# Substitutions in a minibinder against a cupin protein

A surface rich in proline offers a binder few hydrogen-bond donors, so recognition must rely largely on fitting against nonpolar rings and exposed backbone. This is the problem posed by a site, made mostly of loops, on a mannose-6-phosphate isomerase-like protein (cupin superfamily) from Hyphomicrobiales.

Target sequence: MMDQDSRDRALVRRAGEGTGNQAFDLPRTFLVRSDEVNGAFSHWIEKVPAGAGPPMHVHHREQELFRVLAGQFRFWCAGEAQDLTDGDTVLIPKGAPHTFKNIGSSEGQLLITLTPGDGDGFFIEVERLGLHPSRDMPQIVEIAGRYGLEFVGPPPA

Starting minibinder, 63 residues: MKALLAVLALSMIAPEIDTSGWKALYEKENRVIFQDKDGDYWIVYWDEEEKELSHARIWEAPR

All structures and binding effects described here come from computation rather than measurement. Each mutant is built on, and compared with, the best design so far, called the working design. Substitutions are always in the binder.

## L4S/L5V/A9L

L4S/L5V/A9L: a far worse predicted binder. In the starting helix, L5 rests on target P138 and V141, A9 meets target P133 and M137, and L4 only grazes the site. Leucine may be too large for position 9, but the mutant has no reliable pose to confirm this.

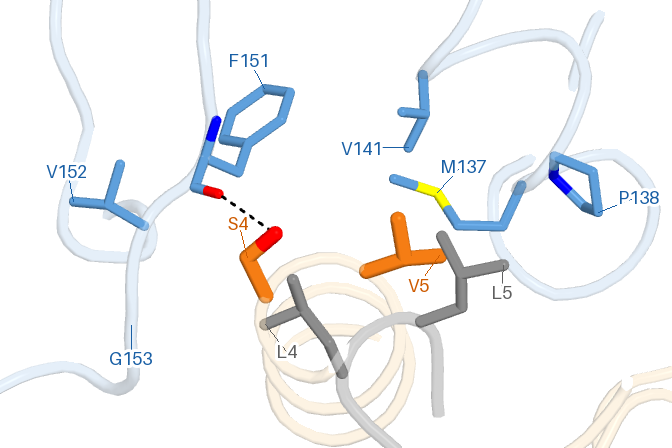
L5V and L4S near target M137, P138, V141 and F151, with old side chains gray, new ones orange and target residues blue. The close-ups each come from a single predicted structure, whose polar contacts are dashed; a bond that most other predictions lack is treated as absent in the text.

## I13M/D18H/S20L

Carrying I13M/D18H/S20L, the binder is predicted to be impaired relative to the working design. I13 originally lies against target P133 and S134, while S20 hydrogen-bonds to the backbone of target A157, which D18 brushes. A leucine side chain cannot form such a bond, a possible cost, although the new contacts are uncertain.

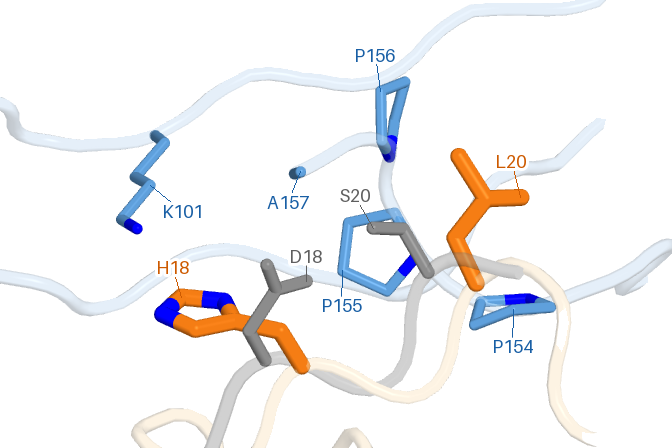
S20L and D18H near target K101 and P154 to A157.

## K23R/K51N

Given K23R/K51N, the binder will likely bind the target better. Strand position 23 has no lasting target contact with either side chain, and position 51 only grazes target R135 before and after. The contacts do not explain the gain. Both substitutions enter the working design.

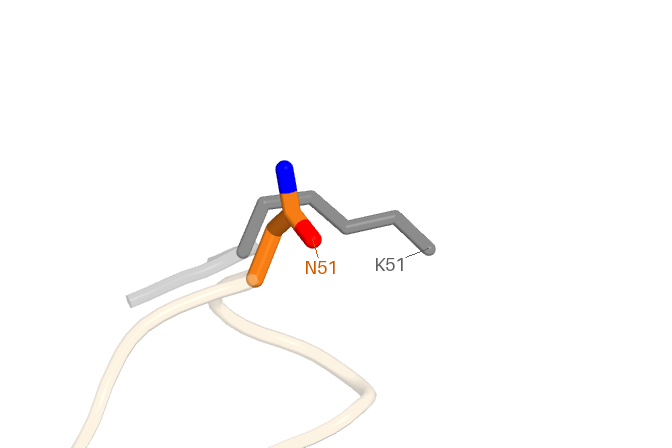
K51N, with no target residue near enough to draw.

## A9G/Y41L/W59Y

Following A9G/Y41L/W59Y, the target is expected to be bound far worse than by the working design. Of these positions, only A9 touches the target, at M137. Glycine removes its methyl group and tends to loosen helices, which may explain why the mutant cannot be placed reliably.

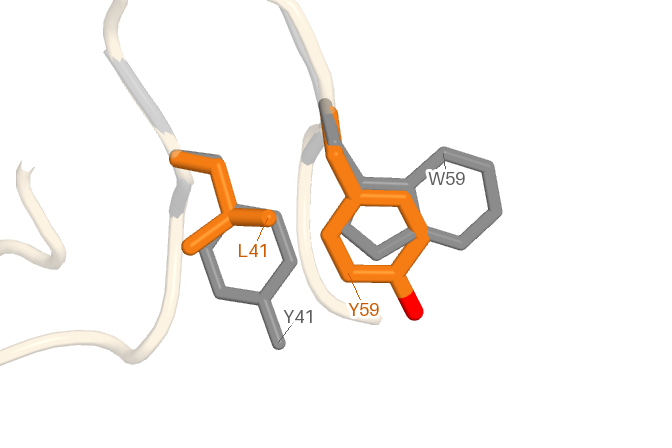
W59Y and Y41L overlaid on the earlier pose, with no target residue near enough to draw.

## A9Y/M12W/I13L

A9Y/M12W/I13L: a much poorer binder in the prediction. Binder M12 normally fits among target F24, P55, P133 and M137, flanked by its helix neighbors A9 and I13. Rigid aromatic rings may crowd a region that accommodates a methyl group and a flexible thioether, though no dependable pose emerges.

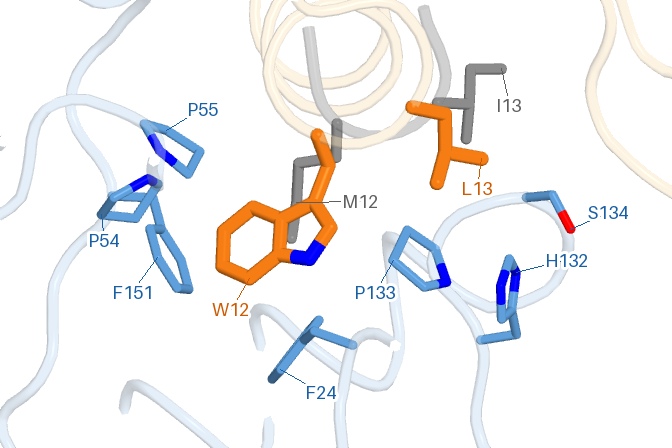
M12W and I13L near target F24, P55, P133 and S134.

## S11F/I13D/D18M

With S11F/I13D/D18M, the binder is severely impaired in predicted binding, and its placement is uncertain. In the working design, S11 meets target P154 and P155, I13 covers target P133 and S134, and D18 leans on target A157. Either bulk at position 11 or charge at position 13 could spoil the fit against proline.

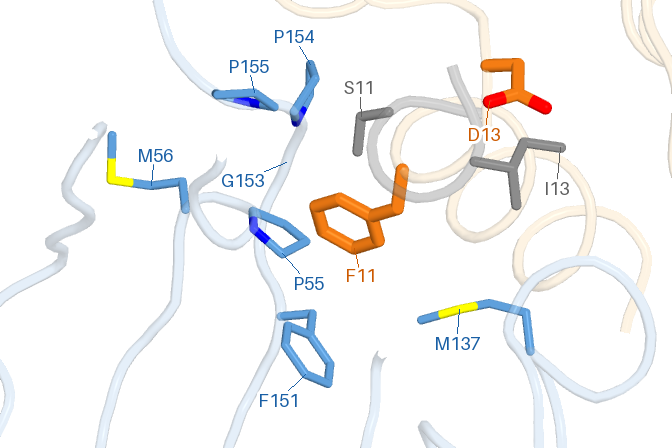
I13D and S11F overlaid on the earlier pose, with target P55, M137, P154 and P155.

## I17V/W22F

If given I17V/W22F, the binder will likely bind about as well as before. Both loop positions stay hydrophobic while shrinking, and neither holds a target contact in either form. The working design is kept.

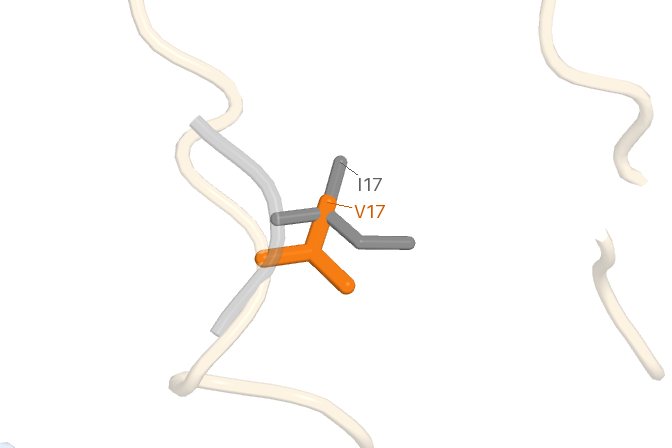
I17V, with no target residue within drawing range.

## L5D/A9G/W22F

After L5D/A9G/W22F, the target is predicted to be bound far less well. The helix gives up nonpolar groups that meet target P138 and V141 (L5) and target M137 (A9), and no reliable pose remains. A9G recurs from an earlier large loss, but its effect is not isolated here.

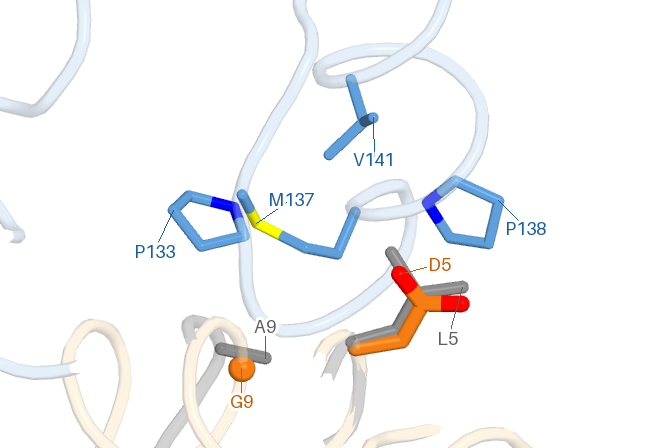
L5D and A9G overlaid on the earlier pose, near target P133, M137, P138 and V141.

## L4V/D18L/W46E

L4V/D18L/W46E: a far weaker binder, as computed. Beforehand, W46 lies against target R135, D18 meets target A157, and L4 is marginal. Glutamate could pair with arginine, but it lacks the broad face of tryptophan. Losing that face is a plausible cause, although the new contacts are unresolved.

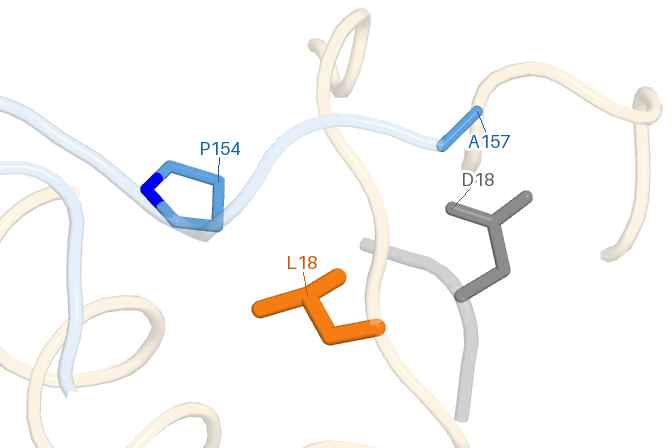
D18L near target P154 and A157.

## L5D/L8F/S11A

Carrying L5D/L8F/S11A, the binder is greatly impaired in modelled binding. All three original residues touch the target, with L8 nestled among target P55, M137, F151 and G153. A flat phenyl ring may fit poorly where branched leucine sits, but without a trustworthy pose the cause stays open.

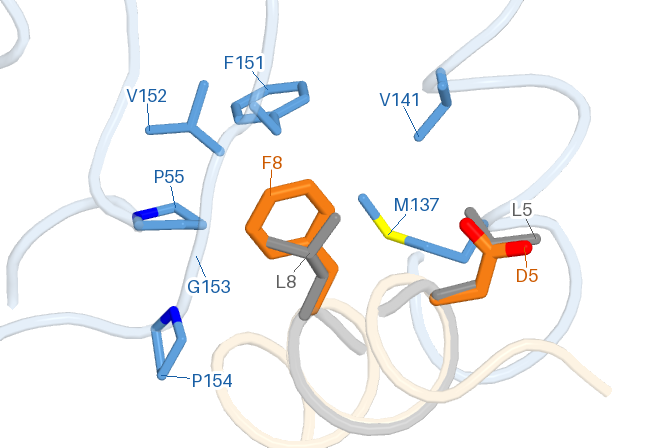
L8F and L5D overlaid on the earlier pose, near target P55, M137, V141 and F151.

## L8Q/M12R/E52L

Given L8Q/M12R/E52L, the binder will likely bind far worse. Polar groups replace L8 and M12, which share target P55 and M137, and E52 loses the carboxylate suited to its hydrogen bond with target S134. The mutant has no clear pose, perhaps because burying an amide and a charge against nonpolar residues is costly.

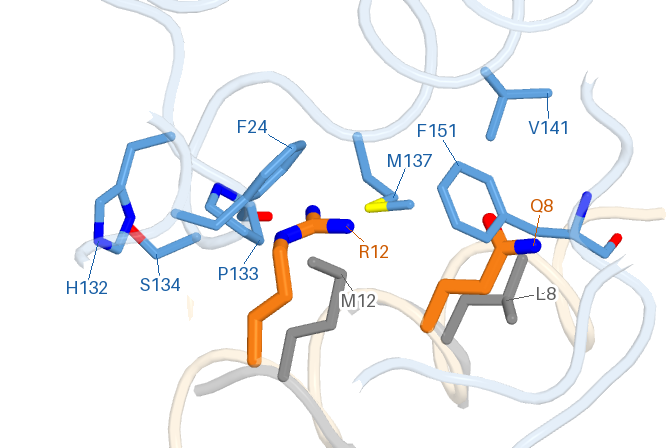
L8Q and M12R overlaid on the earlier pose, near target F24, P133, M137 and F151.

## L5E/A9V/S20T

Following L5E/A9V/S20T, the target is expected to be bound much more weakly. The old contacts, L5 on target P138 and V141, A9 on target M137, and S20 on target P156 and A157, have no dependable replacements. Valine is bulkier than alanine and less favorable in helices, which may contribute.

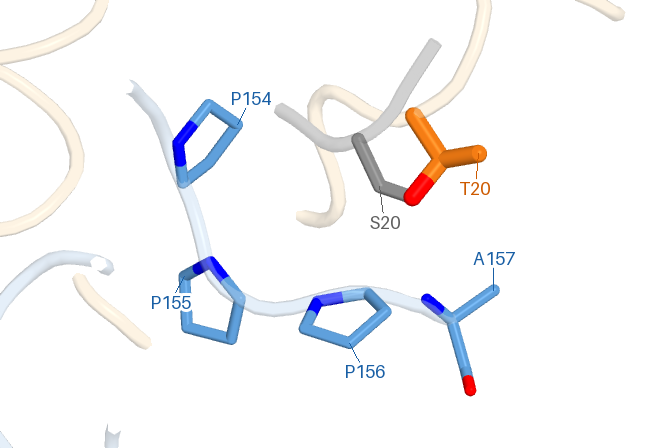
S20T near target P154, P155, P156 and A157.

## A9Q/I13L/T19K

A9Q/I13L/T19K: a far worse binder by prediction, with no settled pose. Long polar chains replace A9 at target M137 and T19 at target P154, while I13L shifts a branch beside target P133. The loss again suggests limited room at position 9, without proving it.

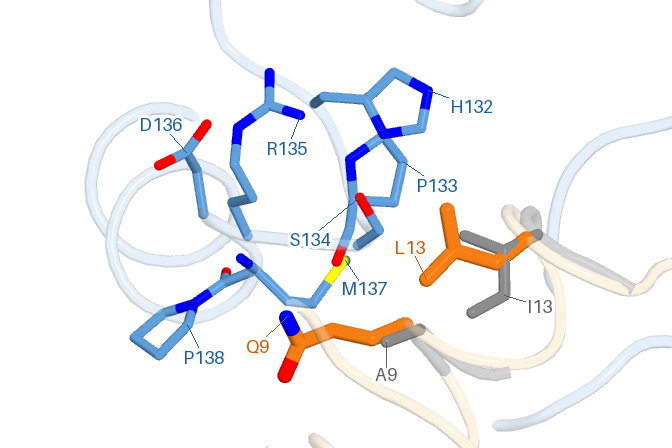
I13L and A9Q overlaid on the earlier pose, near target H132 to P138.

## V7W/A9V

With V7W/A9V, predicted binding is heavily impaired relative to the working design. V7 ordinarily touches target P154, and A9 touches target M137. Enlarging either could hold the helix off the surface, consistent with the mutant's uncertain placement.

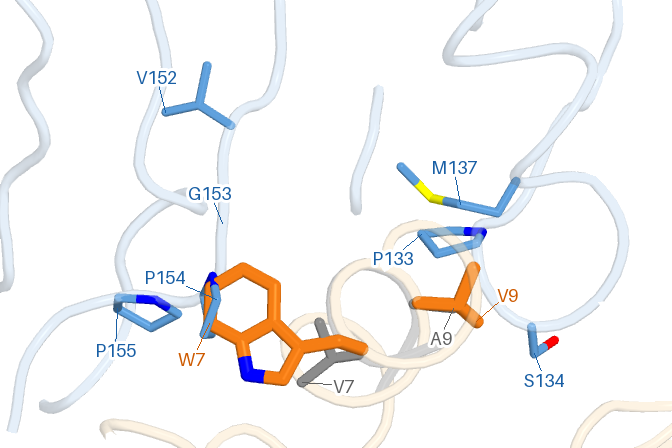
A9V and V7W overlaid on the earlier pose, near target P133, M137 and P154.

## L5P/L8S/S11K

If given L5P/L8S/S11K, the binder will likely bind much worse, and its new contacts cannot be assigned. Proline can distort the helix beside target P138, serine cannot fill the space L8 occupies by target P55 and F151, and lysine brings charge toward target P154 and P155. Any of these could be responsible.

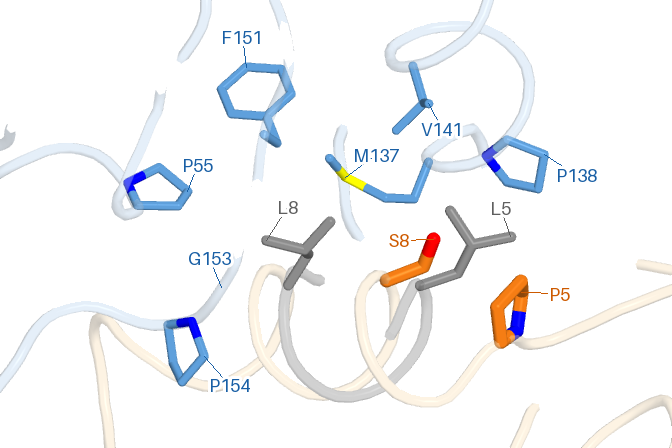
L8S and L5P overlaid on the earlier pose, near target P55, M137, P138 and F151.

## L5V/A56K/E60K

After L5V/A56K/E60K, the target is predicted to be bound about as well as by the working design, which is retained. V5 keeps target P138 and trades V141 for M137, while positions 56 and 60 still make no lasting contact. This tolerance points to L4S or A9L as the likelier problem in the first mutant.

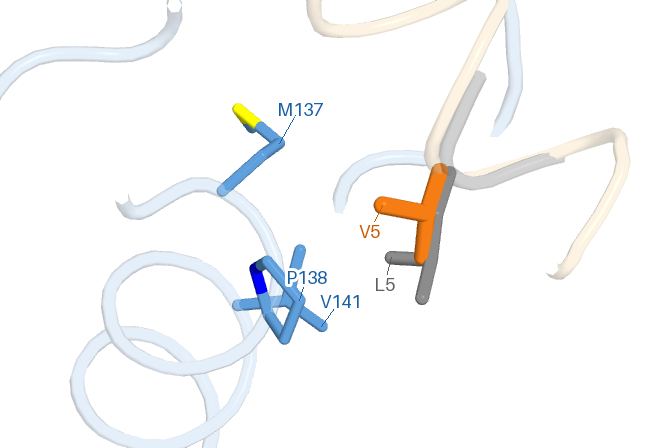
L5V near target M137, P138 and V141.

## L5D/A9G/N51D

L5D/A9G/N51D: a much worse predicted binder, lacking a reliable pose. N51 only brushes target R135, whereas L5 and A9 rest on the target helix bearing M137, P138 and V141. The repeated loss with L5D/A9G implicates that pair without distinguishing its members.

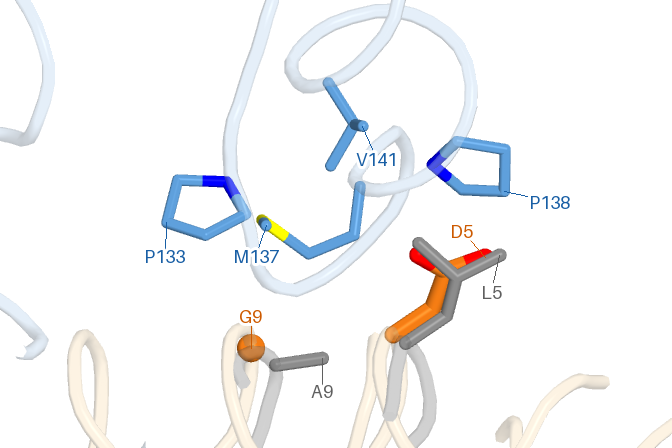
L5D and A9G near target P133, M137, P138 and V141.

## L5D/W22F/Y26K

Carrying L5D/W22F/Y26K, the binder is improved in predicted binding and becomes the working design. D5 lies against target M137 and P138, giving up V141, and binder A9 regains contact with target P133. Positions 22 and 26 have no stable target contact before or after.

Aspartate often suits the start of a helix, but no single substitution can be credited. The far worse L5D/A9G/W22F mutant differs only at positions 9 and 26, which strengthens the inference that glycine at 9 is harmful.

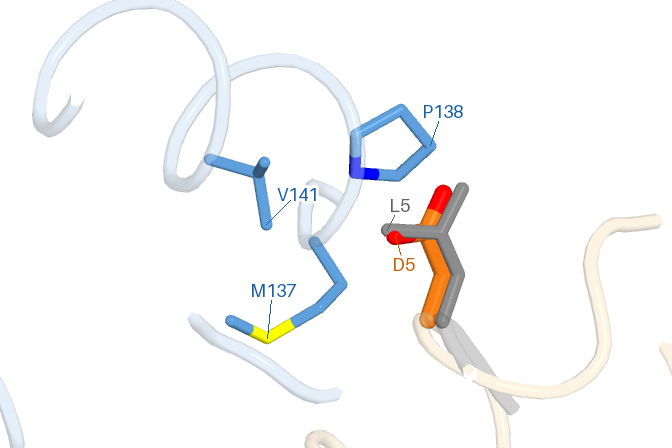
L5D near target M137, P138 and V141.

## I17V/R31E/Y41L

Given I17V/R31E/Y41L, the binder will likely bind the target better, and all three substitutions are kept. Neither loop position 17 nor strand positions 31 and 41 engage the target steadily in either form, so the contacts leave this gain unexplained.

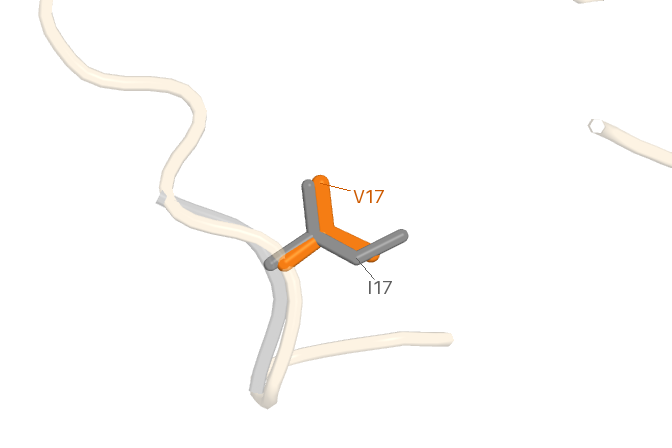
I17V, with no target residue close enough to show.

## The final design and what the target favors

The best design overall is L5D/I17V/W22F/K23R/Y26K/R31E/Y41L/K51N. It has a confidently modelled interface and is predicted to bind far better than the start.

Final sequence: MKALDAVLALSMIAPEVDTSGFRALKEKENEVIFQDKDGDLWIVYWDEEENELSHARIWEAPR

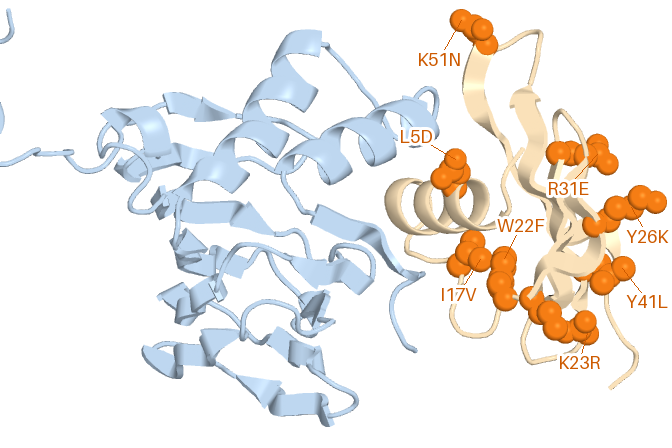
The final complex, with the target pale blue, the binder pale orange and side chains that differ from the start as orange spheres.

The predictions favor a binder helix with aliphatic L8 and flexible M12 on the nonpolar patch around target P55 and M137, and small A9 and branched I13 beside target P133. Every mutant that replaces L8, A9 or M12 fares far worse, although always with other substitutions present. Position 5 is more permissive, accepting leucine, valine or aspartate.

Around this core, compact binder residues V7, S11, T19 and S20 follow target P154 to A157. Binder W46 offers an aromatic face to target R135, while E52 and the backbone of L53 hydrogen-bond to target S134.

The predictions argue against glycine or added bulk at position 9, polar or aromatic replacements at 8 and 12, and, more tentatively, large residues along the target's proline run or removal of W46. The expected gains come from mutants that preserve these side chains and mainly alter positions outside the interface.